Designing a minibinder against a Sphingobium DUF6950 protein

A tryptophan on a helix marks this site on the target, a DUF6950 domain-containing protein from Sphingobium. Facing it is a helical minibinder of 80 residues. All structures here, and all verdicts on whether binding rises, falls or holds, are computed rather than measured.

Target sequence: MFERTTQWPDALSTYLDRVSDYRFQWGATKPDTHDCATFVCGAIKAQTGVDLSEDFAGKYTSWIEAGKWLIENGYRSFYDCVTQRLGESVHASQARRGDIVGRQANGRFYLGVCVGKFSYFLDDNGLAPWPTLDCDACWRIG

Starting binder: QKLNIHVSDKKDREFLARKFKEMAEALKAKDYMAAFDAFQQVAASDNPQVKKALAQVMSVDDEEEVLDRLEEAIKQLEAQ

Predicted structure:
């Protein structure tokens, strides 16, 4: 469990505004970039000051290097790497703004950040909203 | 080094061949997100033979070598 700061609502809004036009980059190795895992970890950091991506951010610059990193560290995905640190999930109906949500599609598991009725997920075109109640799982932050 | 791909379970063998084909086609199209999505689906397998096969394919440093290994691995899987 992580403790939210007293400024967390404004910090989260500021974070999401700042990264809204970021580009995709494996490992977030360039200015104004993120990947699917570092996006979620950035939202947690904005709210709590805890950076769950310290172990992997900047450690790879390509999908090949990302894959090698996962194999070497025994993870099935970067989402697996992050969610192991968040603990047990609850039903998505319990999601609040700032919580992490999970969605299953096509045998894959995606993480996003709840902003209320919608949650943001990173896709090929950037951050995209999905209805929060259509998500499968929620990890409470704070 | 020479690939040695062996997956005894028929369903896992068919799954792996399908995902390696998806990875190969994604790489040919330079769709690295699709390639990595297929990679992660294979990495999620609990079958040690599937994990070992994935590690053999990914043990090289460049994309053309990964593609060559994928194509050889598919060939070996379909011959089993």
């Amino acid at each position: 469990m992580f403790e939210r700061t007293t400024q967390w609502p404004d910090a989260l809004s500021t974070y999401l505004d700042r990264v809204s036009d970021y580009r995709f980059q494996w490992g977030a190795t360039k200015p104004d970039t993120h990947d699917c895992a570092t996006f979620v970890c950035g939202a947690i950091k904005a709210q709590t000051g805890v950076d769950l991506s310290e172990d992997f951010a900047g450690k790879y610059t390509s999908w090949i290097e990302a894959g090698k990193w996962l194999i070497e560290n025994g993870y099935r995905s970067f989402y697996d790497c992050v969610t192991q640190r968040l603990g047990e999930s609850v039903h998505a109906s319990q999601a609040r703004r700032g919580d992490i949500v999970g969605r299953q599609a096509n045998g894959r598991f995606y993480l996003g950040v709840c902003v209320g009725k919608f949650s943001y997920f990173l896709d090929d075109n950037g951050l995209a909203p999905w209805p929060t109640l259509d998500c499968d799982a929620c990890w409470r932050i704070g | 080094q020479k690939l040695n791909i062996h997956v005894s379970d028929k369903k896992d063998r068919e799954f792996l061949a399908r995902k390696f084909k998806e990875m190969a086609e994604a790489l040919k199209a330079k769709d690295y997100m699709a390639a990595f999505d297929a990679f992660q689906q294979v990495a999620a397998s609990d079958n040690p033979q599937v994990k070992k096969a994935l590690a053999q394919v990914m043990s090289v440093d460049d994309e053309e070598e990964v593609l060559d290994r994928l194509e050889e691995a598919i060939k070996q899987l379909e011959a089993q």

That tryptophan is target W63, and binder residues M23, L27, Y32, A35, F36 and M58 start out gathered around it. Elsewhere, binder D37, D46 and D61 form salt bridges with target R108, R76 and K68, respectively. Each mutant is made from the baseline, the best design so far, and its substitutions are kept only if it outperforms that baseline. Substitutions are always in the binder.

Problem: What does F36I, in helix 2, do to the design?

Solution: The mutant underperforms badly in silico. Binder F36 lies among target W26, W63, A66, L70 and F78, whereas the mutant cannot be placed reliably. A shorter, branched side chain probably cannot span this hydrophobic pocket.

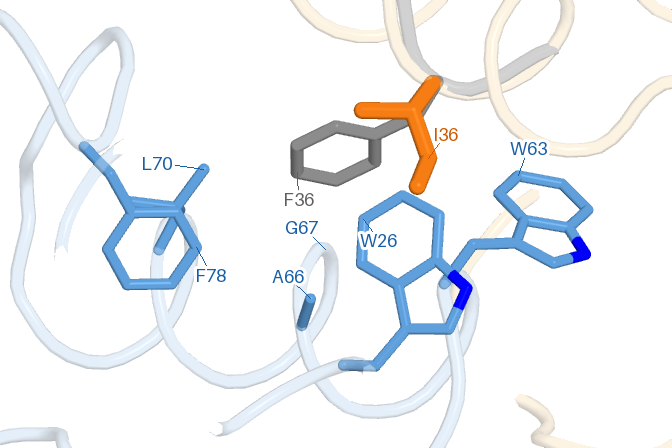
F36I overlaid on the baseline pose, with the old side chain gray, the new one orange, and target residues including W26, W63 and L70 blue. In every panel, a dashed line is a polar contact in that particular model; the text follows the consensus of the predictions, so the two can differ.

Problem: How does M58Q, in helix 3, fare?

Solution: It falls far below the baseline. Binder M58 rests against target W63, I64 and I71, and with glutamine no dependable complex emerges. The length is similar, but a polar amide likely suits this greasy patch poorly.

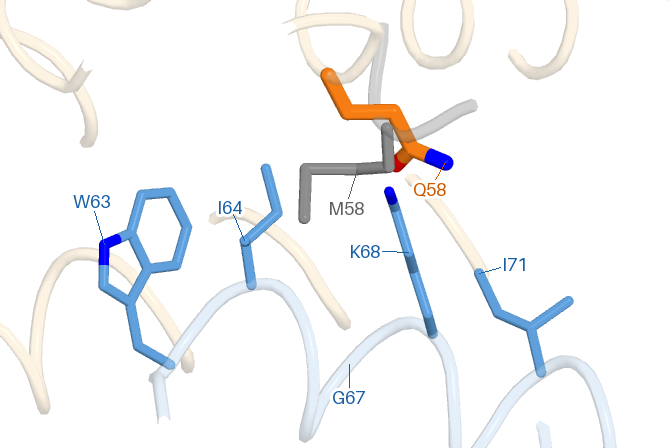
M58Q beside target W63, I64 and I71.

Problem: What happens when helix 2 takes both M33E and Q40D?

Solution: The pair underperforms. Binder M33 touches target F24 and W26, while E33 keeps only F24 and sits near the negative target D124. Binder D40 preserves the glutamine's contact with target S77 and its hydrogen bond to the F78 backbone. Charge repulsion is a plausible cause, though neither substitution is tested alone.

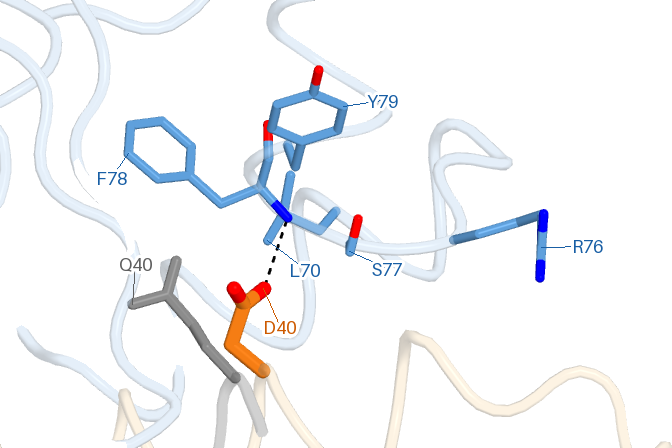
Q40D with target R76, S77 and F78.

Problem: What comes of S59T and V60W, in the loop after helix 3?

Solution: This mutant underperforms in silico. Serine and threonine alike only graze target K68. Binder V60 makes a backbone hydrogen bond to that lysine, but W60 finds no lasting contact, which suggests that the altered loop sits differently.

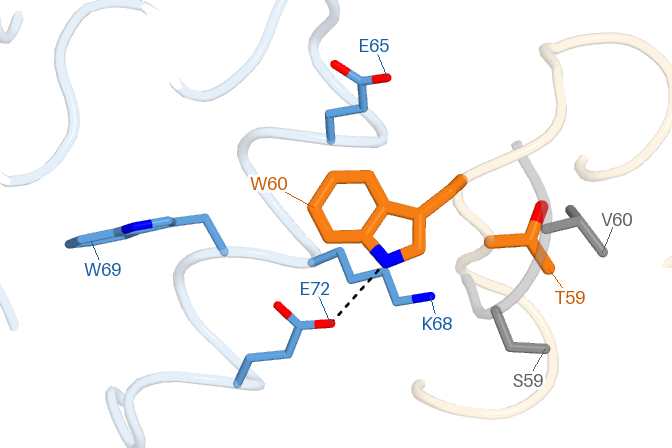
S59T and V60W near target K68 and W69, with the baseline overlaid on the mutant's pose.

Problem: Does Q40Y, in helix 2, help or hurt?

Solution: It underperforms by a wide margin. Binder Q40 meets target S77 and the F78 backbone, but the tyrosine mutant has no trustworthy placement. A rigid, bulky ring may not fit there.

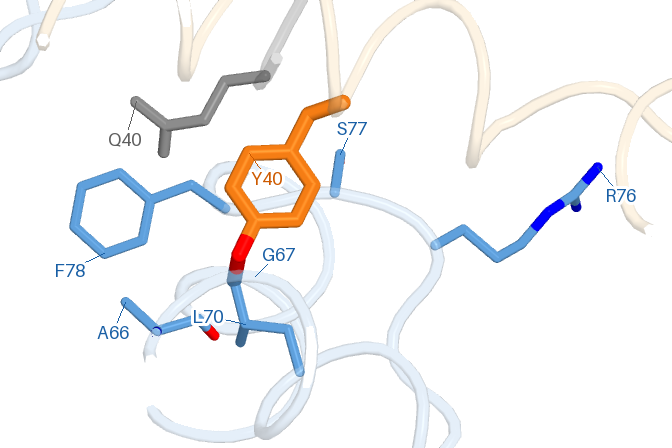
Q40Y among target L70, S77 and F78.

Problem: How do Q40N and M58L perform together?

Solution: They underperform the baseline. Binder N40 retains the contacts with target S77 and F78. Binder L58 keeps target W63 and adds a backbone hydrogen bond to K68, but loses I64 and I71, so suspicion falls on the leucine.

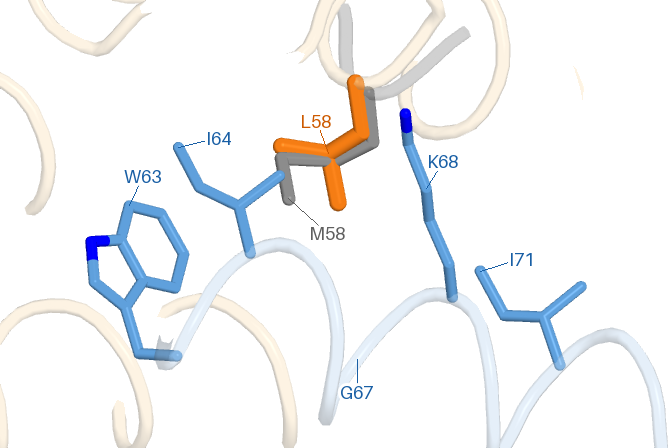
M58L of the double mutant, with target W63, I64, K68 and I71.

Problem: What about M58L alone?

Solution: It also underperforms, so this substitution is costly by itself. Its contacts change as before, and binder A44 loses its backbone hydrogen bond to target R76. Leucine is hydrophobic, but seems to lack methionine's flexible reach.

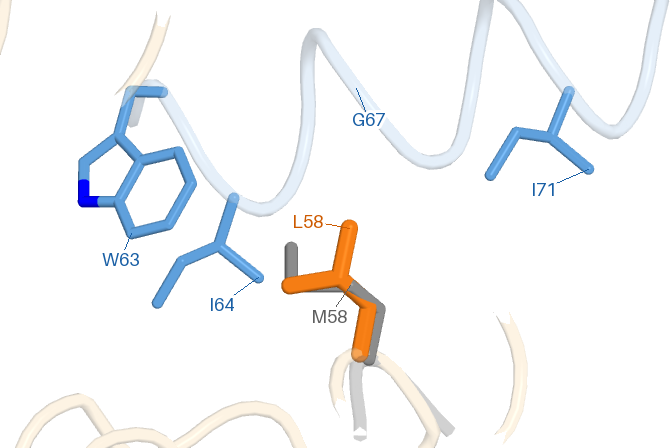
M58L alone, with target W63, I64 and I71.

Problem: Where does F39I with Q40D, both in helix 2, land?

Solution: Far behind the baseline. Binder F39 covers target G67 and I71, next to the hydrogen bond made by binder Q40, while the mutant's position is uncertain. Glycine leaves a flat spot on the target helix that may favor a ring, although the aspartate could share the blame.

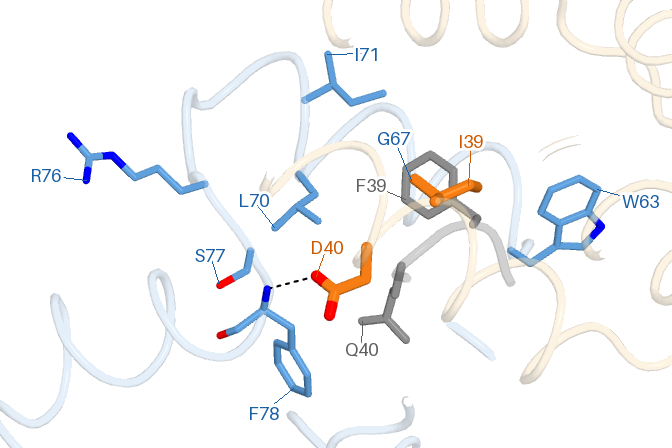
F39I and Q40D facing target G67, I71 and S77.

Problem: What follows from F36V plus the loop substitution D61Q?

Solution: Predicted binding drops sharply, and no convincing complex forms. The mutant gives up both the ring beside target W26 and W63 and the charge that pairs with target K68. Given F36I, the valine may be enough to explain this.

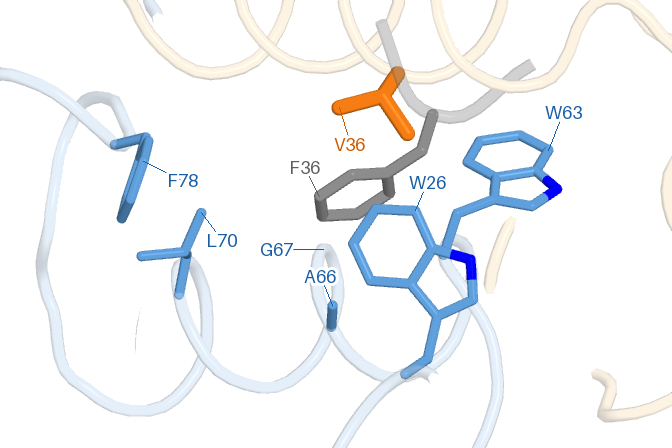
F36V amid target W26, W63, L70 and F78.

Problem: How does L27F, in helix 1, do alongside M58E?

Solution: The mutant underperforms heavily and cannot be positioned with confidence. Both original residues touch target W63. A charge facing target I64 and I71 is probably unfavorable, echoing M58Q, while the phenylalanine's share is unknown.

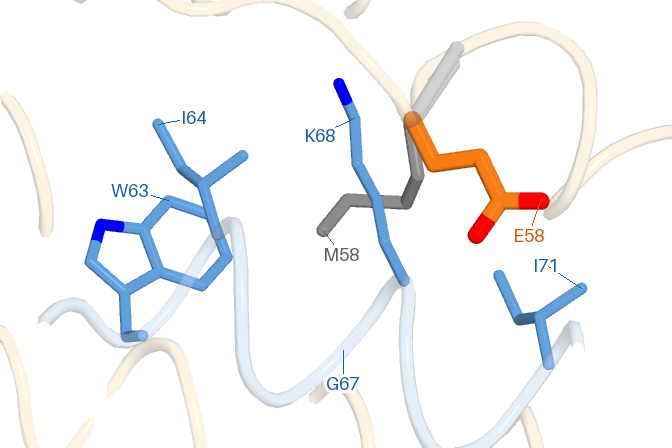
M58E overlaid on the baseline pose, near target W63, I64 and I71.

Problem: What is the effect of A35I, in helix 2?

Solution: It underperforms in silico. The methyl group of binder A35 sits against target W63, and isoleucine leaves the binding geometry unresolved. There may be room here only for a small side chain.

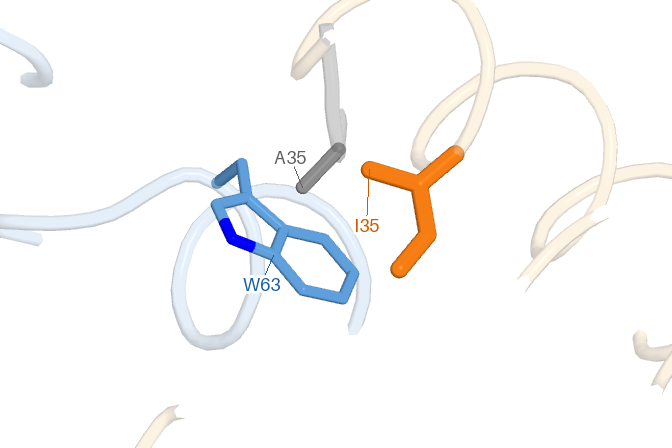
A35I next to target W63.

Problem: How does Y32L, at the start of helix 2, compare?

Solution: It greatly underperforms. Binder Y32 leans on target W63, and the leucine mutant yields no reliable arrangement. Its branched shape may sit awkwardly by the tryptophan, but the contacts do not settle the cause.

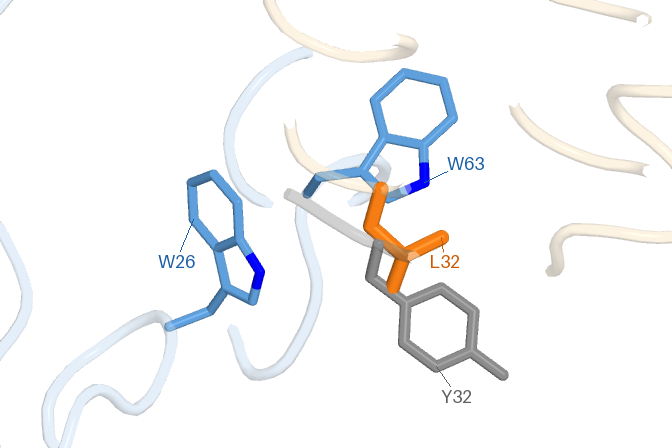
Y32L with target W26 and W63.

Problem: What does M33H do, one position along?

Solution: It outperforms in silico and becomes the baseline. Binder M33 touches target F24 and W26, whereas H33 touches F24 and D124. Histidine offers a ring and a hydrogen bond donor, which plausibly suit this aromatic and acidic corner better than methionine or glutamate.

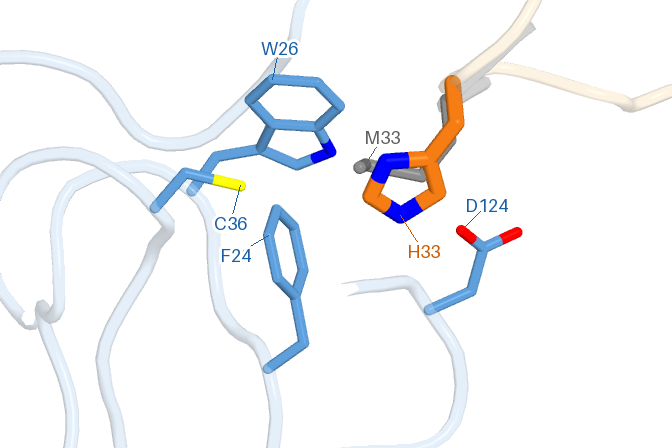
M33H beside target F24, W26 and D124.

Problem: With H33 in place, how does F39Y fare?

Solution: It underperforms severely. Binder F39 contacts target G67, L70 and I71. Y39 trades target L70 for W63 and hydrogen bonds to the K68 backbone. Meanwhile binder F36, A43 and M58 lose touch with target F78, R76 and I71, respectively. Fitting a hydroxyl against the target helix may cost more than its new bond returns.

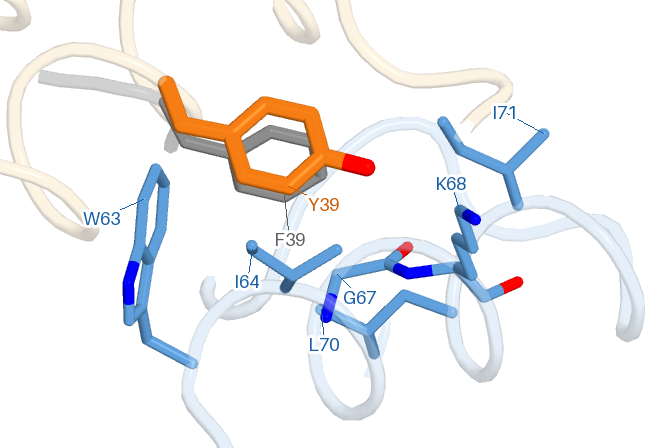
F39Y against target G67, K68 and I71.

Problem: What results from M23G in helix 1 and Q41M in helix 2?

Solution: The mutant falls far short of the baseline, with no credible placement. Binder M23 contacts target W63, while Q41 only brushes target G107 and R108. Glycine removes that packing and may loosen helix 1, but the two effects cannot be separated.

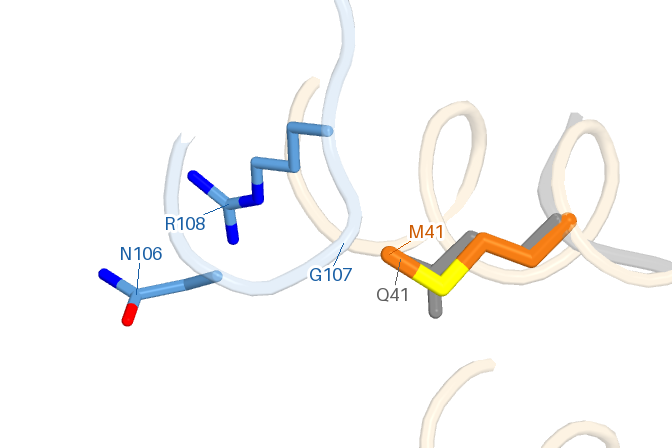
Q41M overlaid on the baseline pose, near target N106, G107 and R108.

Problem: How do Y32G and Q40M perform as a pair?

Solution: They outperform the baseline in silico, and both are kept. Binder G32 only skims target W26 and W63, giving up the tyrosine's packing. Binder M40 leaves target S77 and F78 for G67 and L70. Binder H33, F36 and F39 gain target W26, G67 and W63, respectively, so helix 2 may settle into closer hydrophobic contact, though neither substitution can be credited alone. The contacts lost elsewhere with F39Y vanish here too, so they hardly explain that earlier result.

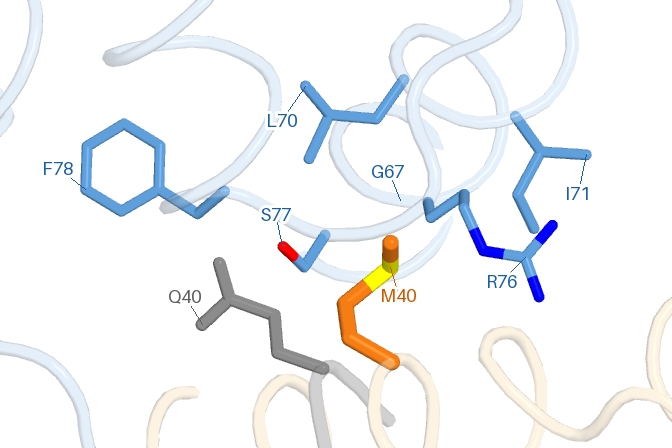
Q40M with target G67, L70, S77 and F78.

The best design overall carries Y32G, M33H and Q40M. It far outperforms the start in silico, and its interface is predicted with confidence.

Final binder: QKLNIHVSDKKDREFLARKFKEMAEALKAKDGHAAFDAFMQVAASDNPQVKKALAQVMSVDDEEEVLDRLEEAIKQLEAQ

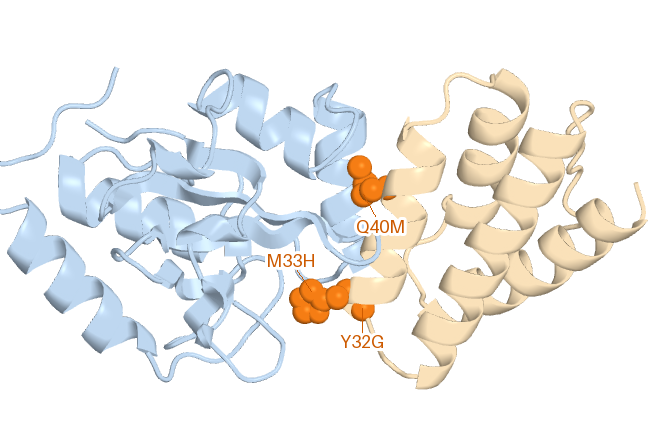
The whole final complex, with the target pale blue, the binder pale orange and the side chains changed from the start as orange spheres.

The predictions favor a hydrophobic cradle around target W63 and its helix: phenylalanines at binder positions 36 and 39, a flexible methionine at 58 and a small alanine at 35, with M23 and L27 alongside. At binder position 33 they favor histidine, which in the final model touches target F24, W26 and R108 and hydrogen bonds to D124. Glycine at 32 and methionine at 40 are supported only as a pair. Around this core, binder D37, D46 and D61 keep their salt bridges to target R108, R76 and K68, and binder A44 and V60 make backbone hydrogen bonds, though none of these is tested alone.

The predictions disfavor branched aliphatic side chains at binder positions 32, 35, 36 and 58, polar ones at 58, and tyrosine at 39 or 40. With less certainty, they also argue against placing an acid beside target D124.